Editing a minibinder against mitomycin resistance protein mcrB

The target is mitomycin resistance protein mcrB from Pseudomonadota, or possibly one domain of it.

Target sequence: MMPEDSPQQGETGQQRAAGKPAAPDGHGGLASLRNIGKAALADFAVLEIQTIGQLAGQDADHLYLTLCQKTRQRHDPCVHDVFAAAIHQARTGEARNWWCFTPQRKARQQDGSFPVYSPGL

Starting binder, 71 residues: MSFSSFWDNADEMFEAFEEMYPDMMSSGGLNEEDIKTLKAMYSAFQEYKNTGNEKALKTFRELWRKFFVEA

Computed backbone of the complex, before any changes:
């Protein structure tokens, strides 16, 4: 199930420009990942992640904190779940719904091991 | 990014939740409070689906935020 996978995604400017074999750099295959819609693609652009290969080398804690730092705001913790699922798919090819990563993230929030963004310091 | 905006369309929200609920309930990592919250979400989902009660939809969205968004 991919709520961000609304049908209108396939009918927009994601169609390739005339004379180009694919979208010119924006996605690098990232749009084909499960759970990844326009909002997540914008986050990857902020994070300067352009390809599945780059994503496979990432760490979800680091991505989440870096996104918060670059945008100067605390993002919803479920953004971390989306990143974890996307990294898993980039590394293994296995597409999983992002909520499969939520229980372990909530456990880390409870035991204090989940990254905390502190915008004043 | 906020996931609450993805749930403005009730049909999409219900399709996602129908898949999500059994996955989450079969998870080994949820504590009793989270399980109670999920069951309350399911009750609100069913109430809205069956009756159109707008308060049930509001309750579902509040519980969604409590479960997935708030630490």
């Amino acid at each position: 199930m991919m709520p961000e996978d609304s049908p209108q995604q396939g009918e927009t400017g994601q169609q390739r420009a005339a004379g180009k074999p694919a979208a010119p750099d924006g996605h690098g295959g990232l749009a084909s990942l499960r759970n990844i819609g326009k909002a997540a693609l914008a986050d990857f652009a902020v994070l300067e992640i352009q390809t599945i290969g780059q994503l496979a080398g990432q760490d979800a804690d680091h991505l989440y904190l870096t996104l918060c730092q670059k945008t100067r705001q605390r993002h919803d913790p479920c953004v971390h779940d989306v990143f974890a699922a996307a990294i898993h798919q980039a590394r293994t090819g296995e597409a999983r719904n992002w909520w499969c990563f939520t229980p372990q993230r909530k456990a880390r929030q409870q035991d204090g091991s989940f990254p905390v963004y502190s915008p004043g310091l | 990014m906020s996931f609450s905006s993805f749930w403005d369309n009730a049909d999409e929200m219900f399709e996602a939740f129908e898949e999500m609920y059994p996955d989450m309930m079969s998870s080994g990592g949820l504590n009793e409070e989270d399980i109670k919250t999920l069951k309350a979400m399911y009750s609100a989902f069913q109430e809205y689906k069956n009756t159109g009660n707008e308060k049930a939809l509001k309750t579902f969205r509040e519980l969604w935020r409590k479960f997935f968004v708030e630490a």

The site on the target includes a helical stretch carrying Trp98, Trp99, Thr102, Pro103 and Lys106, and a nonpolar patch made of Ala39, Ala40, Cys78, Val79 and Val82. Target Asp43, Asp76 and Asn97 offer polar partners. The binder meets this surface with its three helices and its loops. Nothing here is measured: every structure and every effect on binding is a computed prediction.

Each round edits the working design, meaning the best design so far, and edit labels always refer to binder positions.

1. N31Q with K66I seems not to matter for predicted binding. Binder Asn31, in a loop, only grazes target Gln110, and the longer glutamine finds no lasting partner. In helix 3, binder Lys66 has no stable contact, and isoleucine just brushes target Lys106. The pose shifts, but both positions remain peripheral. Neither edit is kept.

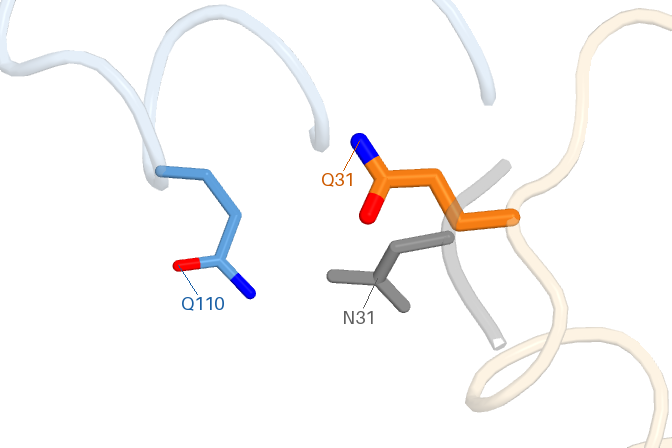
N31Q beside target Gln110, with the old side chain in gray, the new one in orange and the target in blue. These views use one predicted model apiece and draw its polar contacts as dashes; the text counts only contacts that most of the models share.

2. As a result of A16Q and A71P, predicted affinity rises. In helix 1, binder Ala16 rests against target Met1, whereas glutamine lies against target Trp99. At the binder's C terminus, proline skims target Arg74 and Gln109 just as alanine does, and binder Met1 leaves target Val79. Reaching the tryptophan ring may be what helps, although the edits are not tested apart. Both enter the working design.

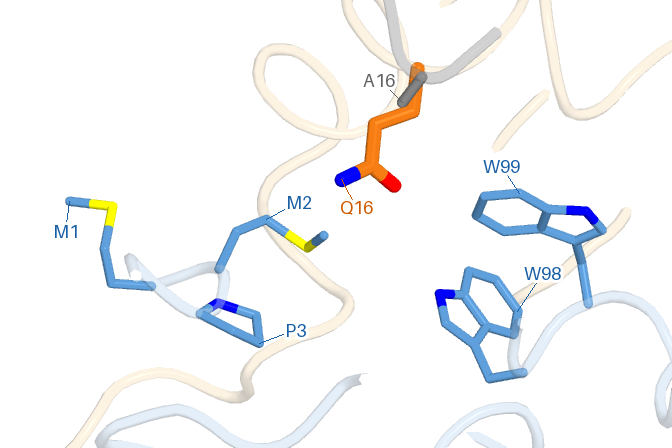
A16Q with target Met1, Trp98 and Trp99.

3. Modelled binding after D23K and D34H is on par with that of the working design. Binder position 23, in helix 1, trades a hydrogen bond to target Trp99 for packing against it. In helix 2, binder His34 still touches target Lys106 but lacks the aspartate's salt bridge. The binder shifts, its Glu70 and Pro71 engaging target Lys106 and Gln109, which may offset that loss and others along helix 1. The edits are dropped.

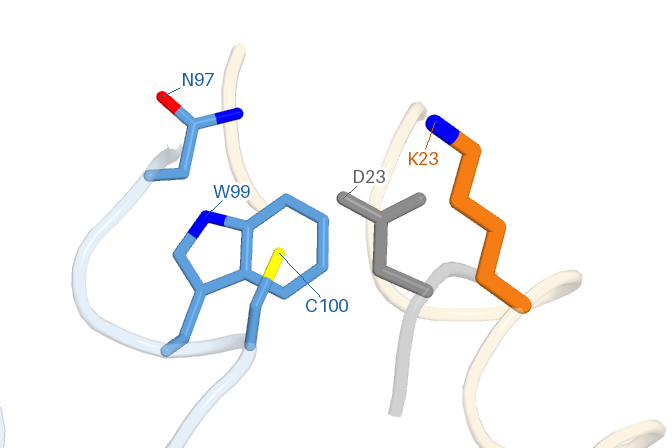
D23K with target Asn97, Trp99 and Cys100.

4. Applied together, F6T and M24W are predicted to be detrimental to binding. Binder Phe6, in the N-terminal loop, leans on target Ala39, a contact the small threonine loses. Binder Met24, in helix 1, spans target Trp99, Thr102 and Pro103, while the stiffer, bulkier tryptophan meets only Trp99. Binder Glu19 also loses its hydrogen bond to target Asn97. Either edit could be responsible, and neither is kept.

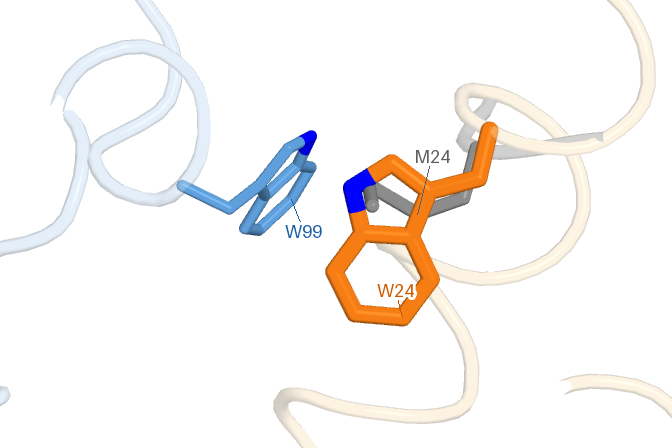
M24W beside target Trp99, with the old binder laid onto the new pose.

5. The variant with M1L and D8S is expected to bind about as tightly as the working design. Binder Met1 lightly touches target Asp43, Gln73 and His75, and leucine is similarly loose against target Gln73, His75 and Asp76. Binder loop position 8 has no stable partner either way. The pose moves and binder Phe6 leaves target Ala39, with no evident net cost. The working design stands.

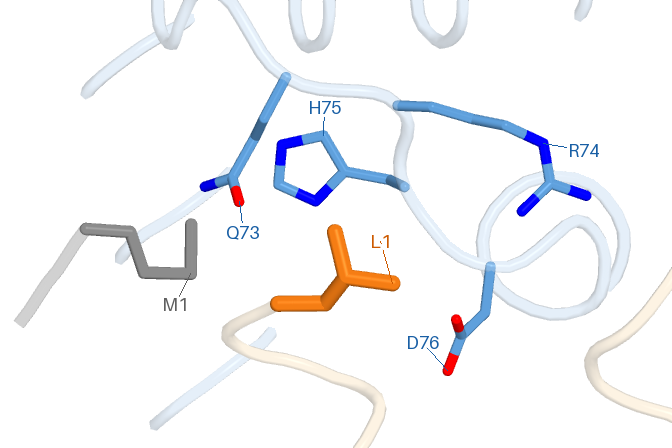
M1L near target Gln73, His75 and Asp76, with the old binder laid onto the new pose.

6. Q16W with F68Y seems to hurt predicted binding badly. Binder Trp16 reaches target Trp98 as well as Trp99. In helix 3, binder Tyr68 retains phenylalanine's packing against target Trp98 and Thr102 and adds a backbone hydrogen bond with target Arg105. The link from binder Glu19 to target Asn97 breaks, but the contacts do not readily explain so large a drop. Both edits are discarded.

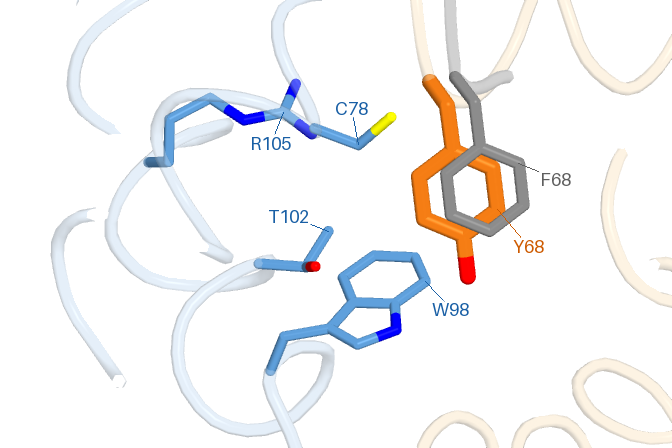
F68Y with target Cys78, Trp98, Thr102 and Arg105.

7. With M1Q, F6Y and F68N, the binder gains computed affinity. Its first residue gives up its faint contacts. Where binder Phe6 meets only target Ala39, tyrosine covers target Ala39, Ala40, Asp43, Val79 and Val82 and hydrogen-bonds to Asp43. A ring tipped with a hydroxyl plausibly suits this nonpolar patch and its acidic neighbor. Binder Asn68 stays against target Trp98, leaves Thr102, and makes backbone hydrogen bonds with target Cys78 and Arg105. Binder Val69 and Glu70 add backbone bonds to target Gln109 and Lys106. No single edit can be credited, and all three carry forward.

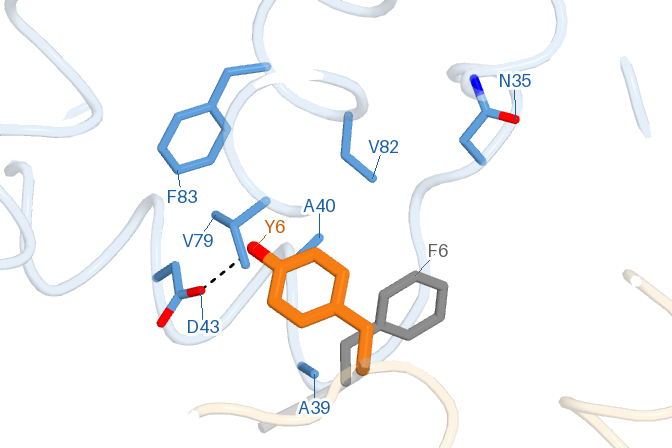
F6Y with target Ala39, Ala40, Asp43, Val79 and Val82.

8. Predicted binding after S4H and N68R is better than that of the working design. Binder Ser4, in the N-terminal loop, hardly reaches target Asp76, while histidine hydrogen-bonds to target Asp43. Binder Arg68 gives up asparagine's backbone bond to target Cys78 and its contact with Trp98, but forms a salt bridge with target Asp76. It still lies against target Cys78 and keeps the backbone bond with Arg105. Each edit gives a target carboxylate a partner, a likely source of the gain. Both are kept.

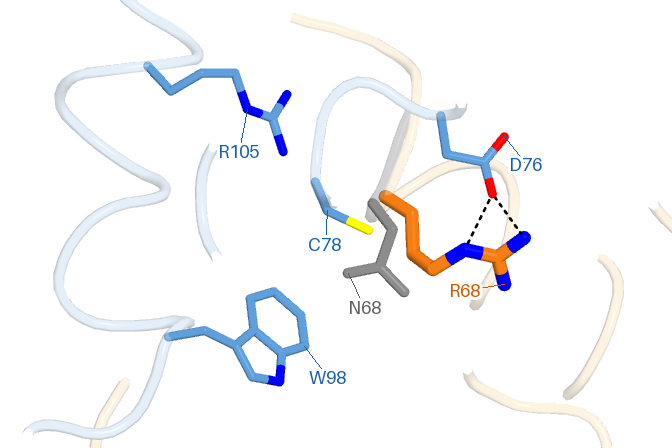
N68R with target Asp76, Cys78, Trp98 and Arg105.

9. Applied to this binder, S5A and R68N are predicted to weaken binding. Binder loop position 5 grazes target Ala39 as either residue. Binder Asn68 regains target Trp98 but, being neutral, cannot form the salt bridge with target Asp76. Binder His4 and Val69 lose their hydrogen bonds to target Asp43 and Gln109, and new contacts from binder Gln1 apparently fail to compensate. Neither edit is kept.

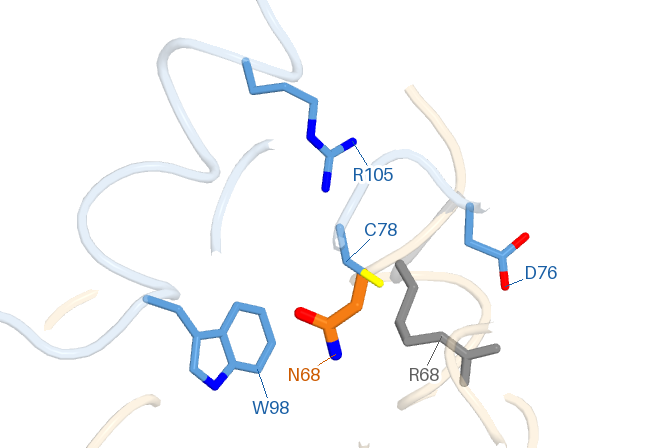
R68N with target Asp76, Cys78, Trp98 and Arg105.

10. The variant with R68N alone is modelled to bind less tightly than the working design. Asparagine restores the backbone-to-backbone bond with target Cys78 but loses the salt bridge to target Asp76 and the backbone bond with Arg105. This round isolates binder position 68, and suggests that arginine's length and charge are what the site favors. Arginine stays.

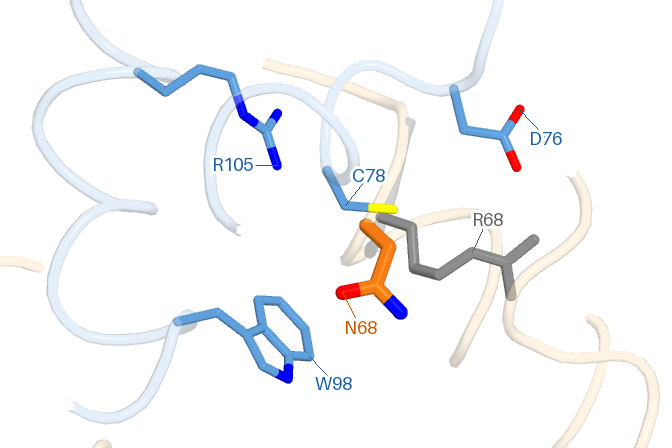
R68N among target Asp76, Cys78, Trp98 and Arg105.

11. Y6F with K66E seems to hurt computed binding. Without its hydroxyl, the ring at binder position 6 loses both the hydrogen bond to target Asp43 and its seat on the adjoining nonpolar patch. Binder position 66 only brushes target Lys106, whatever its charge. The contacts point to position 6, though the pairing leaves that unproven. Both edits are dropped.

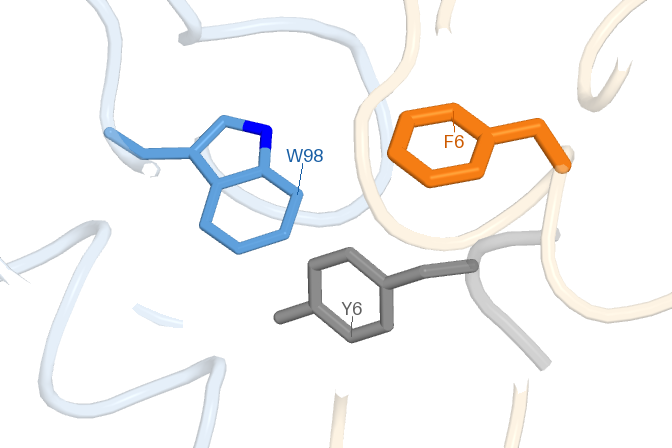
Y6F and target Trp98, with the old binder laid onto the new pose.

12. As a result of D23Y, predicted affinity falls. Binder Asp23 hydrogen-bonds to target Trp99. Tyrosine instead lies against target Trp99 and Cys100 and bonds to the Cys100 backbone, while binder His4 loses its bond to target Asp43. A compact acceptor may serve the tryptophan better than a broad ring does. Aspartate stays.

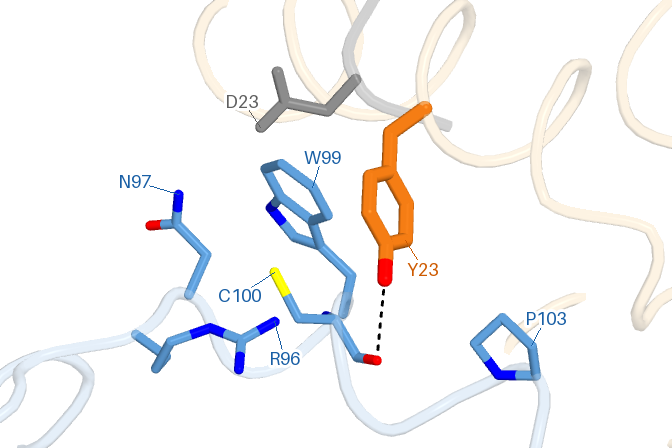
D23Y with target Asn97, Trp99, Cys100 and Pro103.

13. Predicted binding after D34I and P71I is far worse than that of the working design. Before the edits, binder Asp34 forms a salt bridge with target Lys106, and binder Pro71 rests against target Gln109 and Gln110. The variant cannot be placed reliably on the target, so its contacts are unknown. Losing the charge, the proline's rigidity or both might matter. Neither edit is kept.

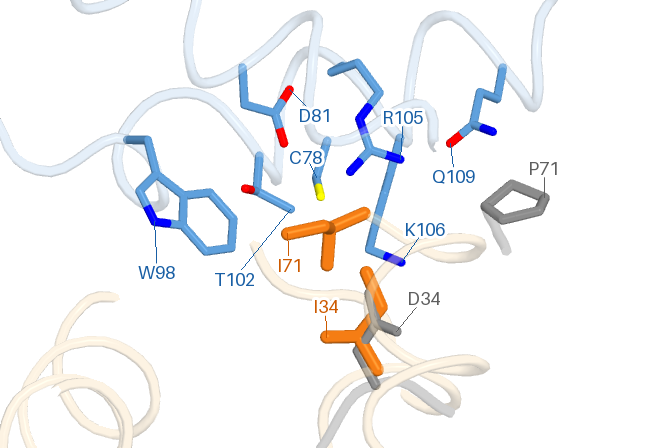
P71I and D34I with target Arg105, Lys106 and Gln109, the variant laid onto the earlier design's pose.

14. Applied alone, P71K is predicted to be detrimental to binding. Lysine touches target Gln109 and Gln110 as proline does, so the local contacts do not explain the result. A more flexible terminus may be a cost. The binder's other end also rearranges, with its His4 losing the bond to target Asp43. Proline stays.

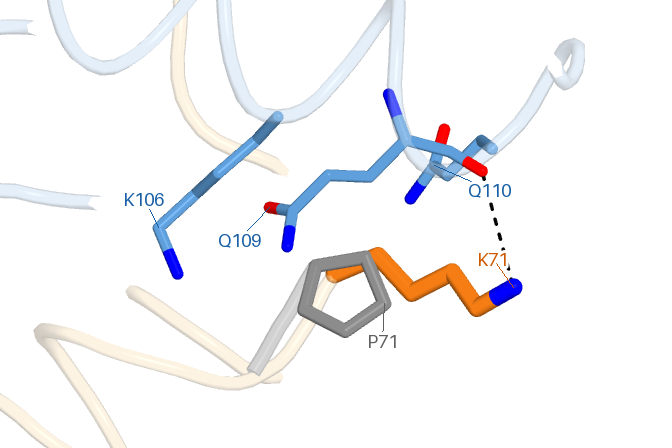
P71K with target Lys106, Gln109 and Gln110.

15. The variant with Y6F and E19D is expected to bind about as tightly as the working design. Binder Phe6 leaves the tyrosine's patch for target Pro3. In helix 1, the shorter binder Asp19 loses glutamate's hydrogen bond to target Asn97 and its packing against Trp99. The pose shifts and binder Phe67 settles against target Trp98 and Trp99, which may compensate. Tyrosine therefore looks dispensable in this other arrangement. The working design is unchanged.

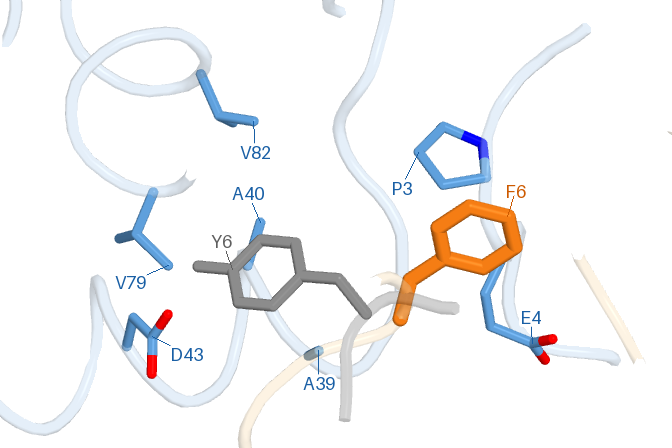
Y6F with target Pro3, Ala39, Asp43, Val79 and Val82.

16. W64F seems to help predicted binding. Binder position 64, in helix 3, sits against target Trp98 as either residue, and binder Phe67 loses contact with target Thr102. The smaller ring may fit more comfortably beside the target's tryptophan, but the contacts do not show why it is preferred. The edit joins the working design.

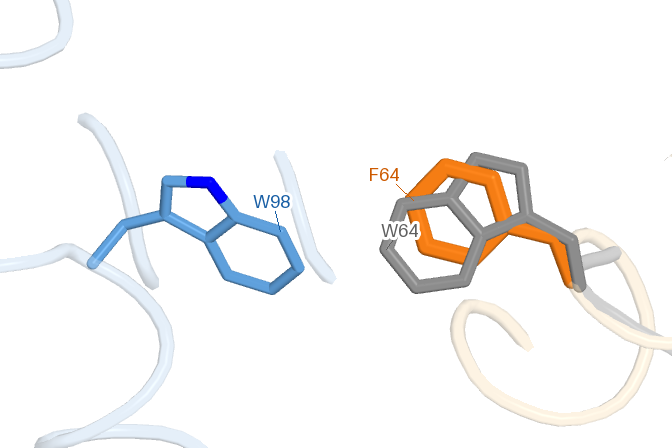
W64F beside target Trp98.

17. With F64Y, R68A and P71V, much computed affinity is lost. Binder Tyr64 keeps the contact with target Trp98. Binder Ala68 still engages target Cys78 and Arg105 but has no charge to offer Asp76, and binder Val71 holds target Gln109 while losing Gln110. The pose also shifts. The missing salt bridge fits round 10, although any of the edits may contribute. All are discarded.

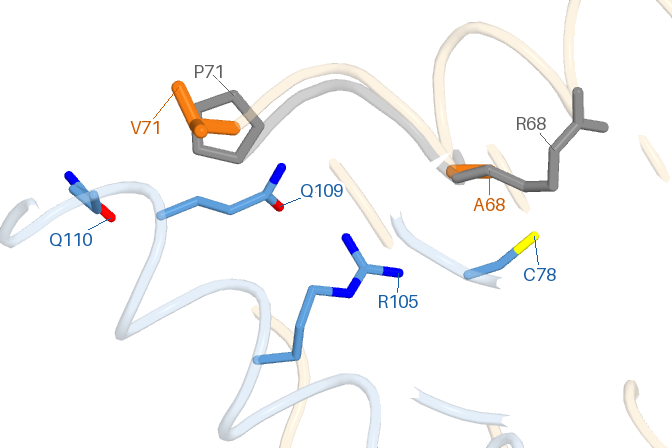
R68A and P71V with target Cys78, Arg105, Gln109 and Gln110, the old binder laid onto the new pose.

18. Modelled binding after M24L and R68N is far worse than that of the working design. Binder Leu24 preserves methionine's contacts with target Trp99 and Pro103. Binder Asn68 loses the salt bridge and only skims target Pro77, Cys78, Trp98 and Arg105. As the pose moves, binder Gln16 loses a hydrogen bond to target Trp98, and binder Phe64 comes away from the same residue. The drop exceeds that in round 10, so leucine or the changed background may add to it. Neither edit is kept.

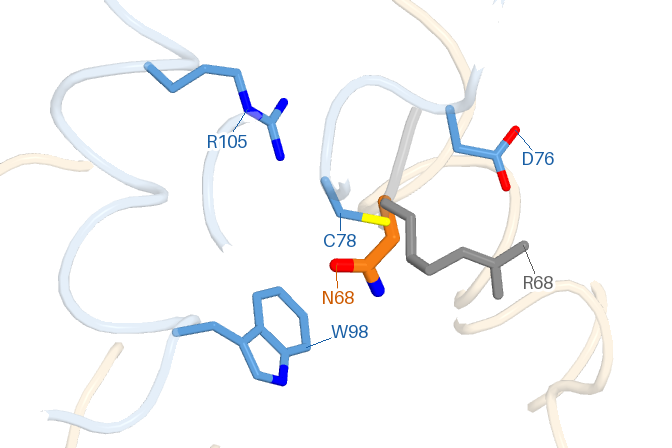
R68N near target Asp76, Cys78, Trp98 and Arg105.

19. Applied together, S27L and L30F are predicted to weaken binding. Neither binder Ser27, in helix 1, nor Leu30, in the following loop, has a lasting target contact. The new Leu27 reaches target Trp99 and Cys100, and the new Phe30 reaches target Thr102 and Pro103. Meanwhile binder Gln16 and Glu19 lose their hydrogen bonds, and binder Met24 leaves target Pro103. The added bulk may displace more useful interactions. Both edits are dropped.

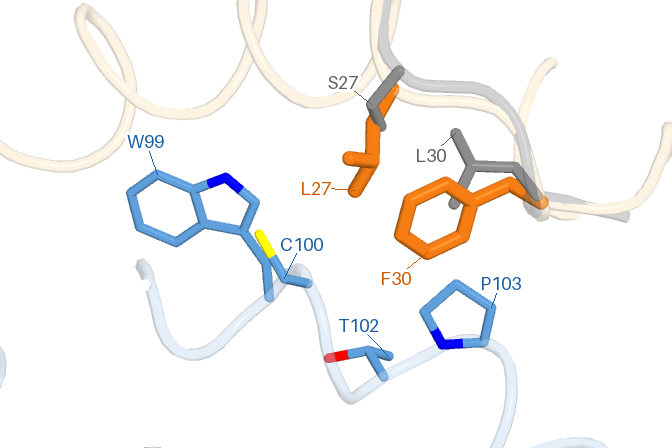
L30F and S27L with target Trp99, Cys100, Thr102 and Pro103, the old binder laid onto the new pose.

The best design overall comes from round 16 and carries M1Q, S4H, F6Y, A16Q, W64F, F68R and A71P relative to the start. It is predicted to bind far better than the starting binder, with a confidently modelled interface.

Final sequence: QSFHSYWDNADEMFEQFEEMYPDMMSSGGLNEEDIKTLKAMYSAFQEYKNTGNEKALKTFRELFRKFRVEP

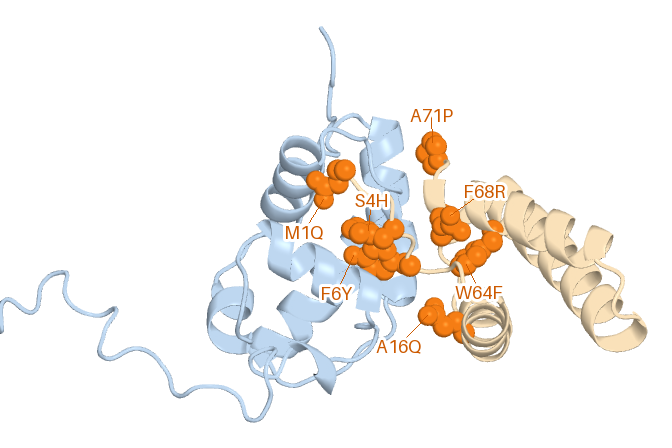
The whole final complex, with the target in pale blue, the binder in pale orange and side chains that differ from the start as orange spheres.

The predictions favor a binder that partners the site's charges while covering its nonpolar surfaces. The clearest case is arginine at binder position 68, which lies against target Cys78 and reaches Asp76. In the final pose, binder Tyr6 covers the target's alanine and valine patch and bonds to target Asp43, while binder Asp34 pairs with target Lys106. Each of those two can be replaced without evident cost in a variant that has a second edit and a shifted pose.

Around target Trp98 and Trp99, the models favor phenylalanine over tryptophan at binder position 64, alongside flexible methionines at 20 and 24. Polar side chains at binder positions 16, 19 and 23 hydrogen-bond to target Trp98, Asn97 and Trp99, respectively. Binder residues 67 to 70 make backbone hydrogen bonds with target Arg105, Lys106 and Gln109, and proline is the preferred ending among those tried.

The predictions argue against shortening and neutralizing binder Arg68, and against crowding helix 1 and the next loop. Every variant with a new aromatic ring at binder position 16, 23, 24 or 30 is predicted to bind worse, although only position 23 is tested alone. Each also loses a hydrogen bond from helix 1, which suggests that extra nonpolar contact here is a poor trade for a well-placed polar one.